# A minibinder for a Bacteroidales sigma factor

An arginine stands among aromatic and aliphatic side chains on the target's helical surface, offering both a positive charge and a long hydrocarbon stem. The target is RNA polymerase sigma-70 factor expansion family 1, from Bacteroidales, and the binder has 68 residues. All structures and outcomes here come from computation, not from experiment.

Target sequence: MRKPRNVTDSNMTFDNIYSEYYQRCFLFAKSYLHDEMLSKDIVSEAMITLWTTMKTEEVDNVRAFLMTVVKNQSLNHLRNEHLRMEARENILNDELYELDFRISSLDACNPTDIFSEEIDRIVNRTLDTLPLQTRNVFRMSRYENKSIKEIADALNISVKGVDYHISKALKALRVSLKDYLYLFFF

Starting binder: EDEYLESLLESFDDVVRRRERGDGDEGEITRELYDILVQTMMFLFFTDDEEDEDRAVELIIDILPALR

The two are predicted to dock like this:
């Protein structure tokens, strides 16, 4: 078991940071770039930038630093790809629109806290605020993979009632998940 | 818009099928699932179509257990 403390020397701190964040940074970059090798290169450069910066400065938020560098370099590559795509004789509007969507979403992104554990916590907390039956219906549908008819039979309610509960749960989840992202992106 | 979300759904289905077959490295599967999760969260934030929002939320909810 590794000793769980803040690292006390710069080499040990960097090695721990590299091990903890490399994969997360890589997956973030790849989700936008759709290019494994480019993503590896961008993350490696971000790690070098962090290491160099740590030699002369205290970095207060390592995650924010790394994700900001990765975000900015990924944006540069996507914008260059957009320029190349616009120059193509037979460009399809859907292809250009998809790239524009990635650029716009990444540009607006504050990438410091997109983690599956936090998203999972928000989902569970949101479901816990719902009326018991609404929560039960949604869990049966998504976590137990029961059909609307199976849920209606199990709970002795109408199919329309099941649909109503699912819609209420989805609305609450949309609000909570979008609020989470809004707080981190603006 | 619809084409992007359909691509995410297809990617998730493909990853799940490969995992069920035991096809591929578990670390690679986890990386692919996380990639789909992030892209779906971004899509949810920027789309303004309620039906697409509901579908994105459903996908997010389905991915989370697969990441555990």
């Amino acid at each position: 078991m590794r000793k769980p403390r803040n690292v006390t020397d710069s080499n040990m701190t960097f090695d721990n940071i590299y091990s903890e964040y490399y994969q997360r940074c890589f997956l973030f970059a790849k989700s936008y770039l759709h290019d494994e090798m480019l993503s590896k290169d961008i993350v490696s450069e971000a790690m070098i930038t962090l290491w160099t910066t740590m030699k002369t400065e205290e970095v207060d938020n390592v995650r924010a630093f790394l994700m900001t560098v990765v975000k900015n370099q990924s944006l540069n590559h996507l914008r260059n790809e957009h320029l190349r795509m616009e120059a193509r004789e037979n460009i399809l509007n859907d292809e250009l629109y998809e790239l524009d969507f990635r650029i716009s979403s990444l540009d607006a992104c504050n990438p410091t806290d997109i983690f599956s554990e936090e998203i999972d916590r928000i989902v569970n907390r949101t479901l816990d605020t719902l009326p018991l039956q609404t929560r039960n219906v949604f869990r049966m549908s998504r976590y137990e993979n029961k059909s609307i008819k199976e849920i209606a039979d199990a709970l002795n309610i109408s199919v329309k009632g099941v649909d109503y509960h699912i819609s209420k749960a989805l609305k609450a989840l949309r609000v909570s998940l979008k609020d989470y992202l809004y707080l981190f992106f603006f | 818009e619809d084409e992007y979300l359909e691509s995410l759904l297809e990617s998730f289905d493909d990853v799940v099928r490969r995992r069920e077959r035991g096809d591929g490295d578990e670390g690679e599967i986890t990386r692919e699932l996380y990639d789909i999760l992030v892209q779906t969260m971004m899509f949810l934030f920027f789309t303004d179509d309620e039906e697409d929002e509901d579908r994105a939320v459903e996908l997010i909810i389905d991915i989370l257990p697969a990441l555990r």

Each mutant is made from the working design, the best binder so far, and compared with it.

## E3P, V57A, E58S

Problem: How would a binder carrying these mutations fare against the target?

Solution: Likely far worse; the mutant cannot be placed reliably. In binder helix 3, V57 rests against target L170, L173, R174 and L177, and E58 against target R142 and L170. Shortening both probably leaves a hollow, while proline may disturb helix 1, away from the interface.

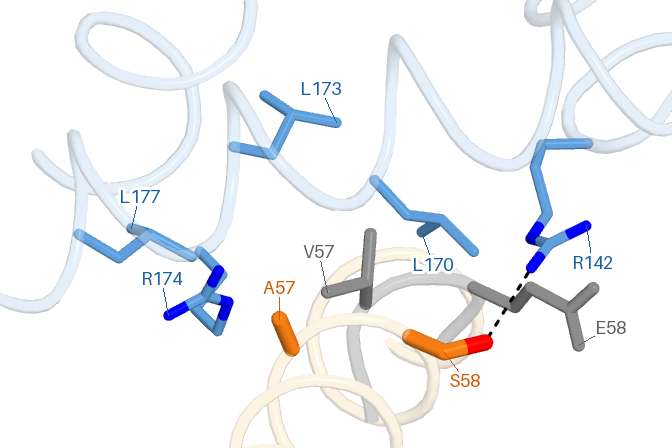
V57A and E58S near target R142, L170, L173, R174 and L177, with old side chains gray, new ones orange and target residues blue. In every panel, a dashed line is a polar contact in that particular model; the description keeps to bonds found in a majority of the models.

## E3F, F43W, D62N

Problem: Should this mutant be considered a downgrade?

Solution: Yes, a predicted downgrade. Binder positions 3 and 43, in helices 1 and 2, make no lasting contact before or after. In helix 3, neutral N62 gives up the salt bridge to target R142. The binder shifts and its E58 pairs with that arginine instead, apparently without making up the loss.

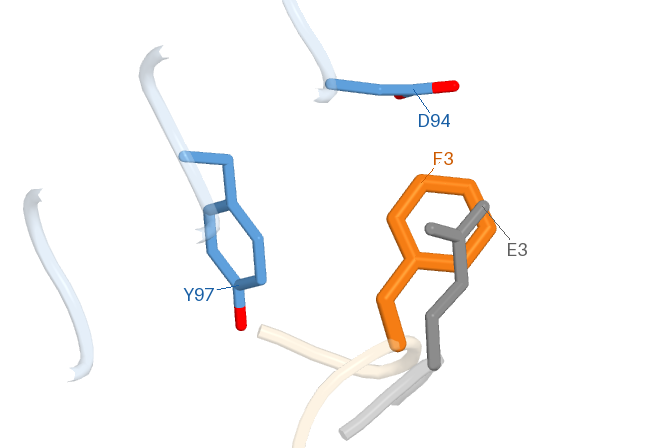
E3F with target D94 and Y97.

## L37E, L44Y, I60V

Problem: Would these mutations strengthen the binder's grip?

Solution: No, the predicted grip is far weaker, with no dependable pose. Binder L37 and L44, in helix 2, cover target S116/I119 and L177/K178 respectively; I60, in helix 3, also meets target L177. A charge, a bulky ring and a shorter side chain could each spoil this largely nonpolar fit.

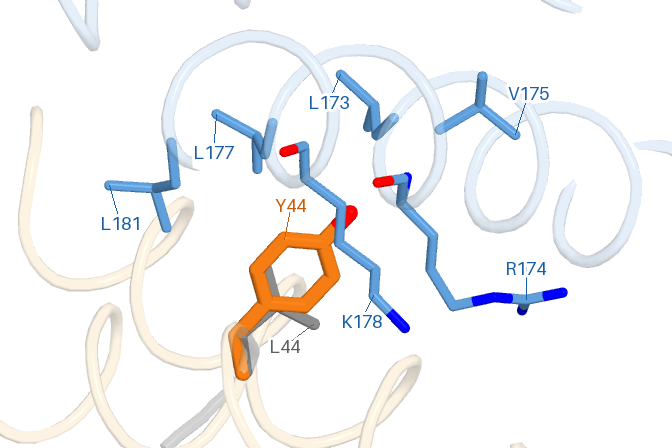
L44Y overlaid on the earlier pose, near target R174, L177, K178 and L181.

## E53Q, D62Q, L64I

Problem: Is this combination beneficial, detrimental or neutral?

Solution: Detrimental, the prediction says. All three sit in binder helix 3. Q53 trades salt bridges to target R174 and K178 for a hydrogen bond to R174, Q62 loses target R142, and I64 keeps target I119 and D120 but misses V123. Although binder E58 picks up a bridge to R142 in the shifted pose, fewer charge pairs and looser packing plausibly explain the decline.

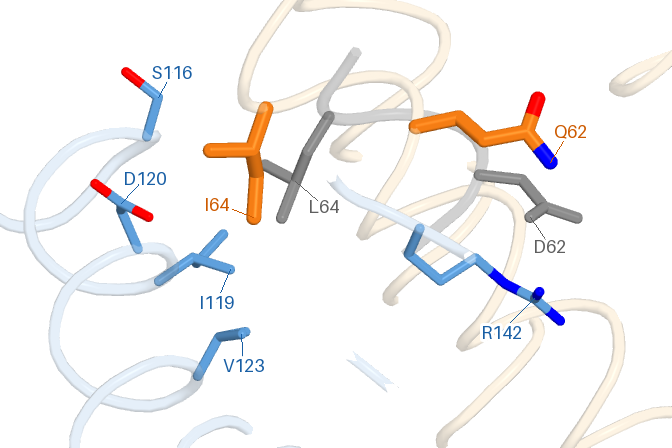
L64I and D62Q with target I119, D120, V123 and R142.

## R31N, L44Y

Problem: How would the binder do with this pair?

Solution: Probably far worse, and its placement becomes uncertain. Binder R31, in helix 2, has no stable target partner, so suspicion falls on tyrosine crowding the space L44 fills beside target L177 and K178. An effect of R31N on the fold remains possible.

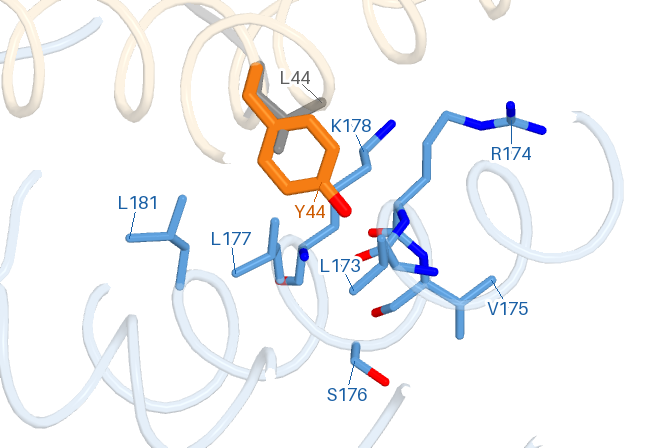
L44Y laid onto the earlier pose, near target L173, L177, K178 and L181.

## E53D, E58L, I61V

Problem: Is this mutant a step down from the working design?

Solution: No, it is a predicted upgrade, and becomes the working design. In binder helix 3, L58 retains target R142 and L170 and adds F138; leucine plausibly suits this greasy patch better than glutamate. The smaller V61 keeps target F138, R142 and Y143 but releases V123 and L173. D53 still bridges to target K178, though no longer to R174, and binder T47 gains a backbone hydrogen bond to K178. The credit cannot be divided among the three.

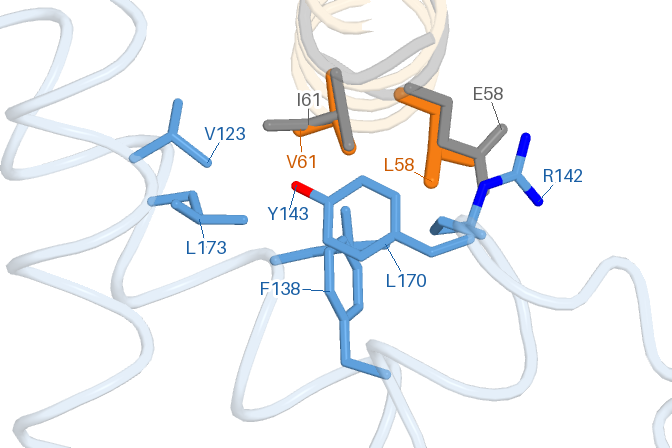
I61V and E58L with target V123, F138, R142, Y143, L170 and L173.

## E50M, L58Q, D62N

Problem: Would these mutations tighten binding?

Solution: No, predicted binding weakens greatly, and no clear pose emerges. Binder helix 3 gives up the charges that pair E50 with target R174 and D62 with target R142. Polar glutamine also replaces the leucine against target F138 and L170. Any of these losses could matter.

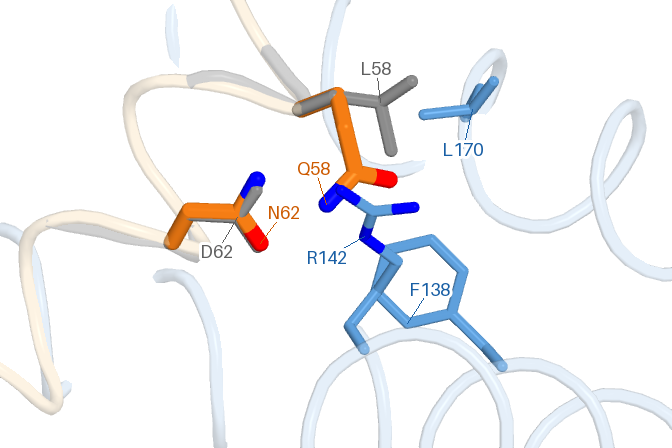
L58Q and D62N overlaid on the earlier pose, with target F138, R142 and L170.

## Y34Q, R68K

Problem: Which label fits this pair: beneficial, detrimental or neutral?

Solution: Beneficial, as modelled, so both mutations join the working design. In binder helix 2, Y34 only grazes target S116, while Q34 brushes target T112, D113 and S116. At the binder's tail, K68 preserves the salt bridge to target D120. The pose shifts, but these small contact changes do not explain the gain.

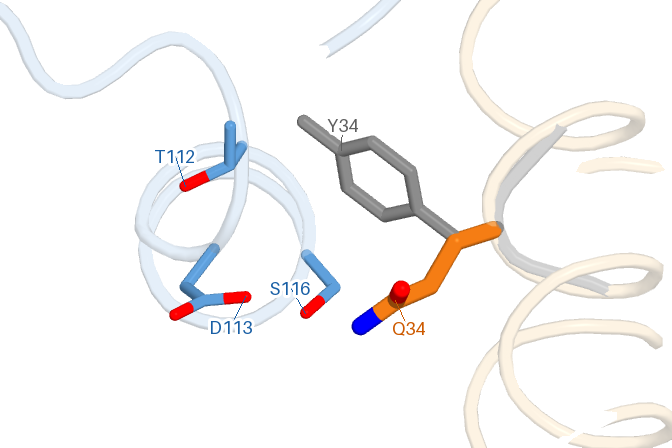
Y34Q with target T112, D113 and S116, the old binder laid onto the new pose.

## D35E, D54E, K68S

Problem: How would this mutant compare with the working design?

Solution: Likely on par, and it is not carried forward. Binder position 35, in helix 2, stays out of contact. In helix 3, the longer E54 switches its salt bridge from target R174 to K171, while S68 loses target D120. As the binder shifts, its E50 also moves to K171 and its D48 takes over R174. These charge pairs appear interchangeable.

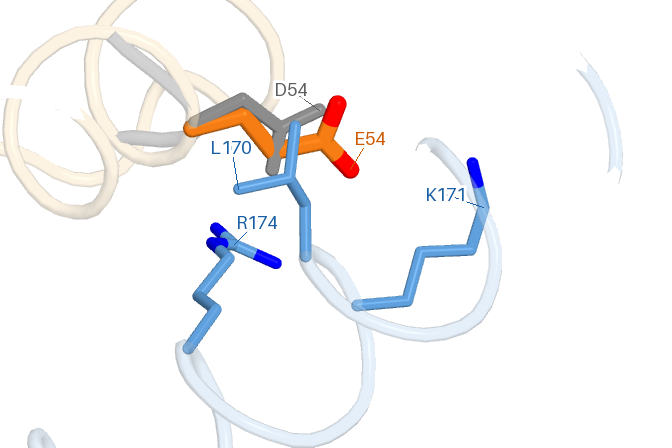
D54E with target L170, K171 and R174, the old binder laid onto the new pose.

## E1F, V61A, D62R

Problem: Do these mutations amount to a downgrade?

Solution: Yes, a large predicted one, leaving the pose unresolved. Binder position 1 is a free end with no steady partner. Alanine at 61 probably underfills the space against target F138, R142 and Y143, and arginine at 62 would put a like charge beside target R142.

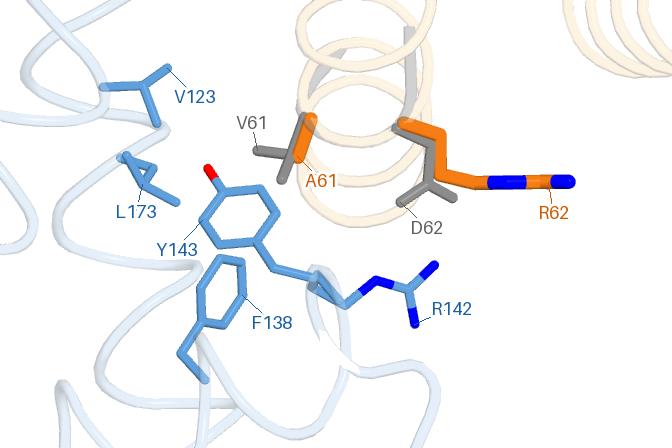
V61A and D62R overlaid on the earlier pose, near target F138, R142 and Y143.

## V38W, M41Y, V61R

Problem: Would this mutant hold the target more firmly?

Solution: No, its hold is predicted to be much weaker, without a trustworthy pose. In binder helix 2, V38 touches target F115, and flexible M41 fits among target I119, L177 and L181. Large, rigid rings may not fit there, and R61 would push a positive charge toward target F138 and R142.

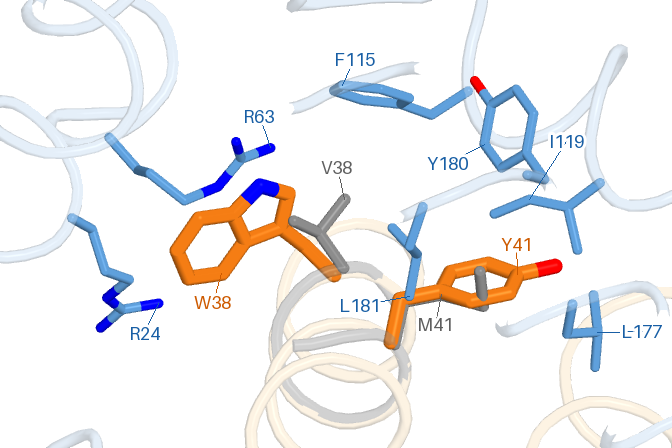
M41Y and V38W overlaid on the earlier pose, near target F115, I119, L177 and L181.

## F45V, E50Q, D62Q

Problem: Are these mutations helpful, harmful or neutral?

Solution: Very harmful, by prediction. In binder helix 2, F45 lies against target L181 and Y182; V45 reaches L181 and F185 but loses Y182. Q50 still touches target R174 without a salt bridge, and Q62 loses target R142. The binder shifts, its L37 leaving target I119 and its M41 and I60 leaving target L177, which suggests the whole nonpolar core loosens.

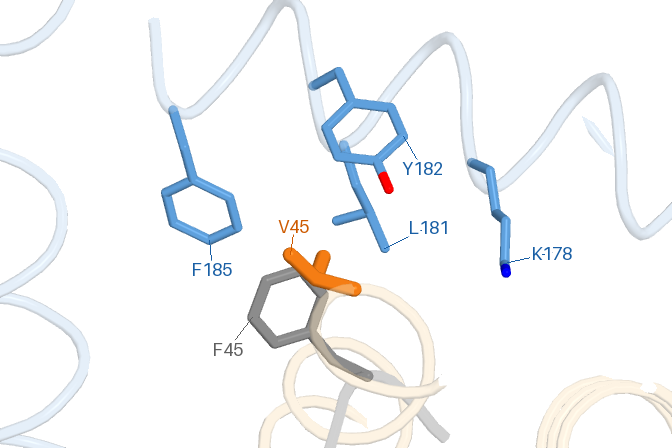
F45V with target K178, L181, Y182 and F185.

## L44R, V61I, D62K

Problem: How would the binder fare with these three?

Solution: Likely much worse, with no convincing placement. Isoleucine at binder position 61 is already accommodated in the starting design, so the new positive charges are likelier causes. R44 replaces a leucine beside target L177 and K178, and K62 replaces the acidic partner of target R142.

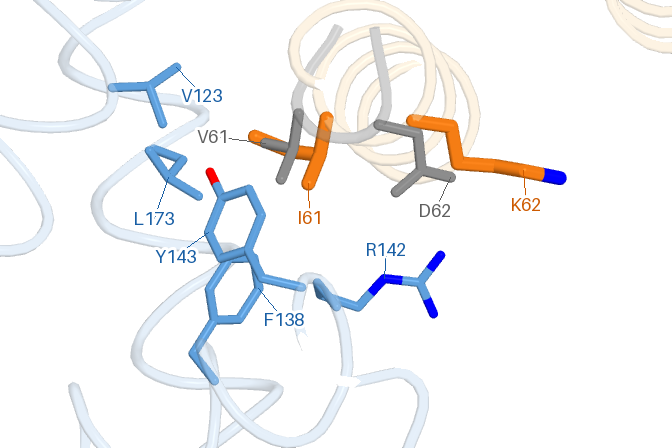
V61I and D62K near target V123, F138, R142 and Y143.

## Q34S, D53K, L64K

Problem: Should this combination count as a step backward?

Solution: Yes, a large one in the prediction, and the pose is indeterminate. Binder Q34 has only glancing contacts to lose. K53, however, would face target R174 and K178 with a like charge, and K64 would bring charge where leucine covers target I119 and V123, despite nearby D120.

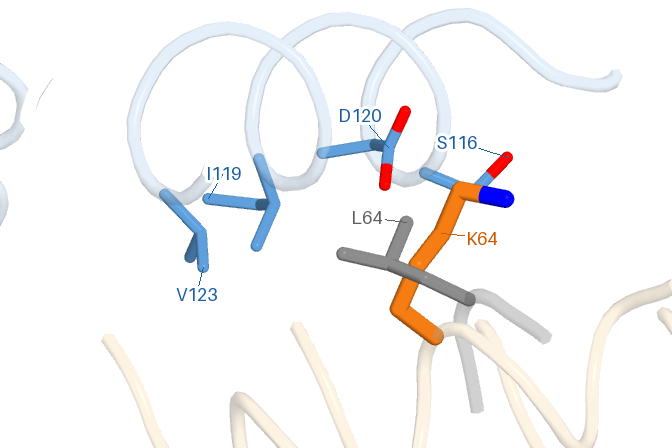
L64K with target S116, I119, D120 and V123.

## L9R, V57I, P65I

Problem: Would these mutations strengthen binding?

Solution: Yes, predicted binding improves, and the mutant becomes the working design. In binder helix 3, I57 keeps target L170, L173, R174 and L177, perhaps filling that space more fully. I65 adds target R142 to proline's contact with Y143 and may steady the helix. With the shifted pose, binder D53 regains a bridge to target R174, while I60 leaves target L177. R9, in helix 1, comes near target R142, a like-charge pairing that may simply be tolerated.

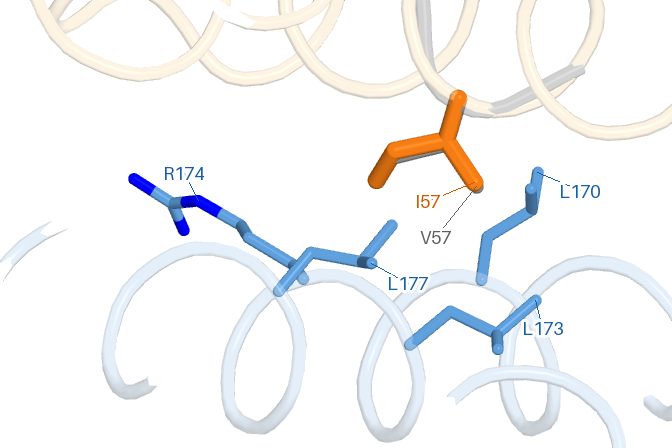
V57I with target L170, L173, R174 and L177, the old binder laid onto the new pose.

## What this target wants from a binder

The best design carries L9R, Y34Q, E53D, V57I, E58L, I61V, P65I and R68K. It is predicted to be far better than the start, with a confidently modelled interface.

Final binder: EDEYLESLRESFDDVVRRRERGDGDEGEITRELQDILVQTMMFLFFTDDEEDDDRAILLIVDILIALK

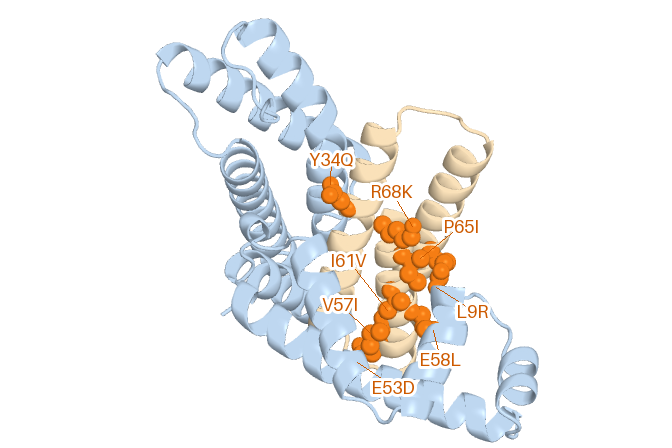
The whole final complex, with the target pale blue, the binder pale orange and side chains that differ from the start as orange spheres.

The predictions favor two nonpolar helical faces, though no mutation is tested alone. On binder helix 2, L37, M41 and L44 supply aliphatic contacts to target I119, L181 and L177, and aromatic F45 covers target L181, Y182 and F185. On helix 3, medium-sized aliphatic residues at 57, 58, 61, 64 and 65 span target V123, F138, Y143, L170, L173 and the stem of R142.

They also favor acids at binder 53, facing target R174 and K178, and at 62, facing target R142; every mutant lacking D62 fares worse. The salt bridge at binder 68 seems dispensable.

The predictions argue against alanine at binder 57 or 61, valine at 45, bulky rings at 38, 41 or 44, charges within the nonpolar faces, and positive residues at 53 or 62.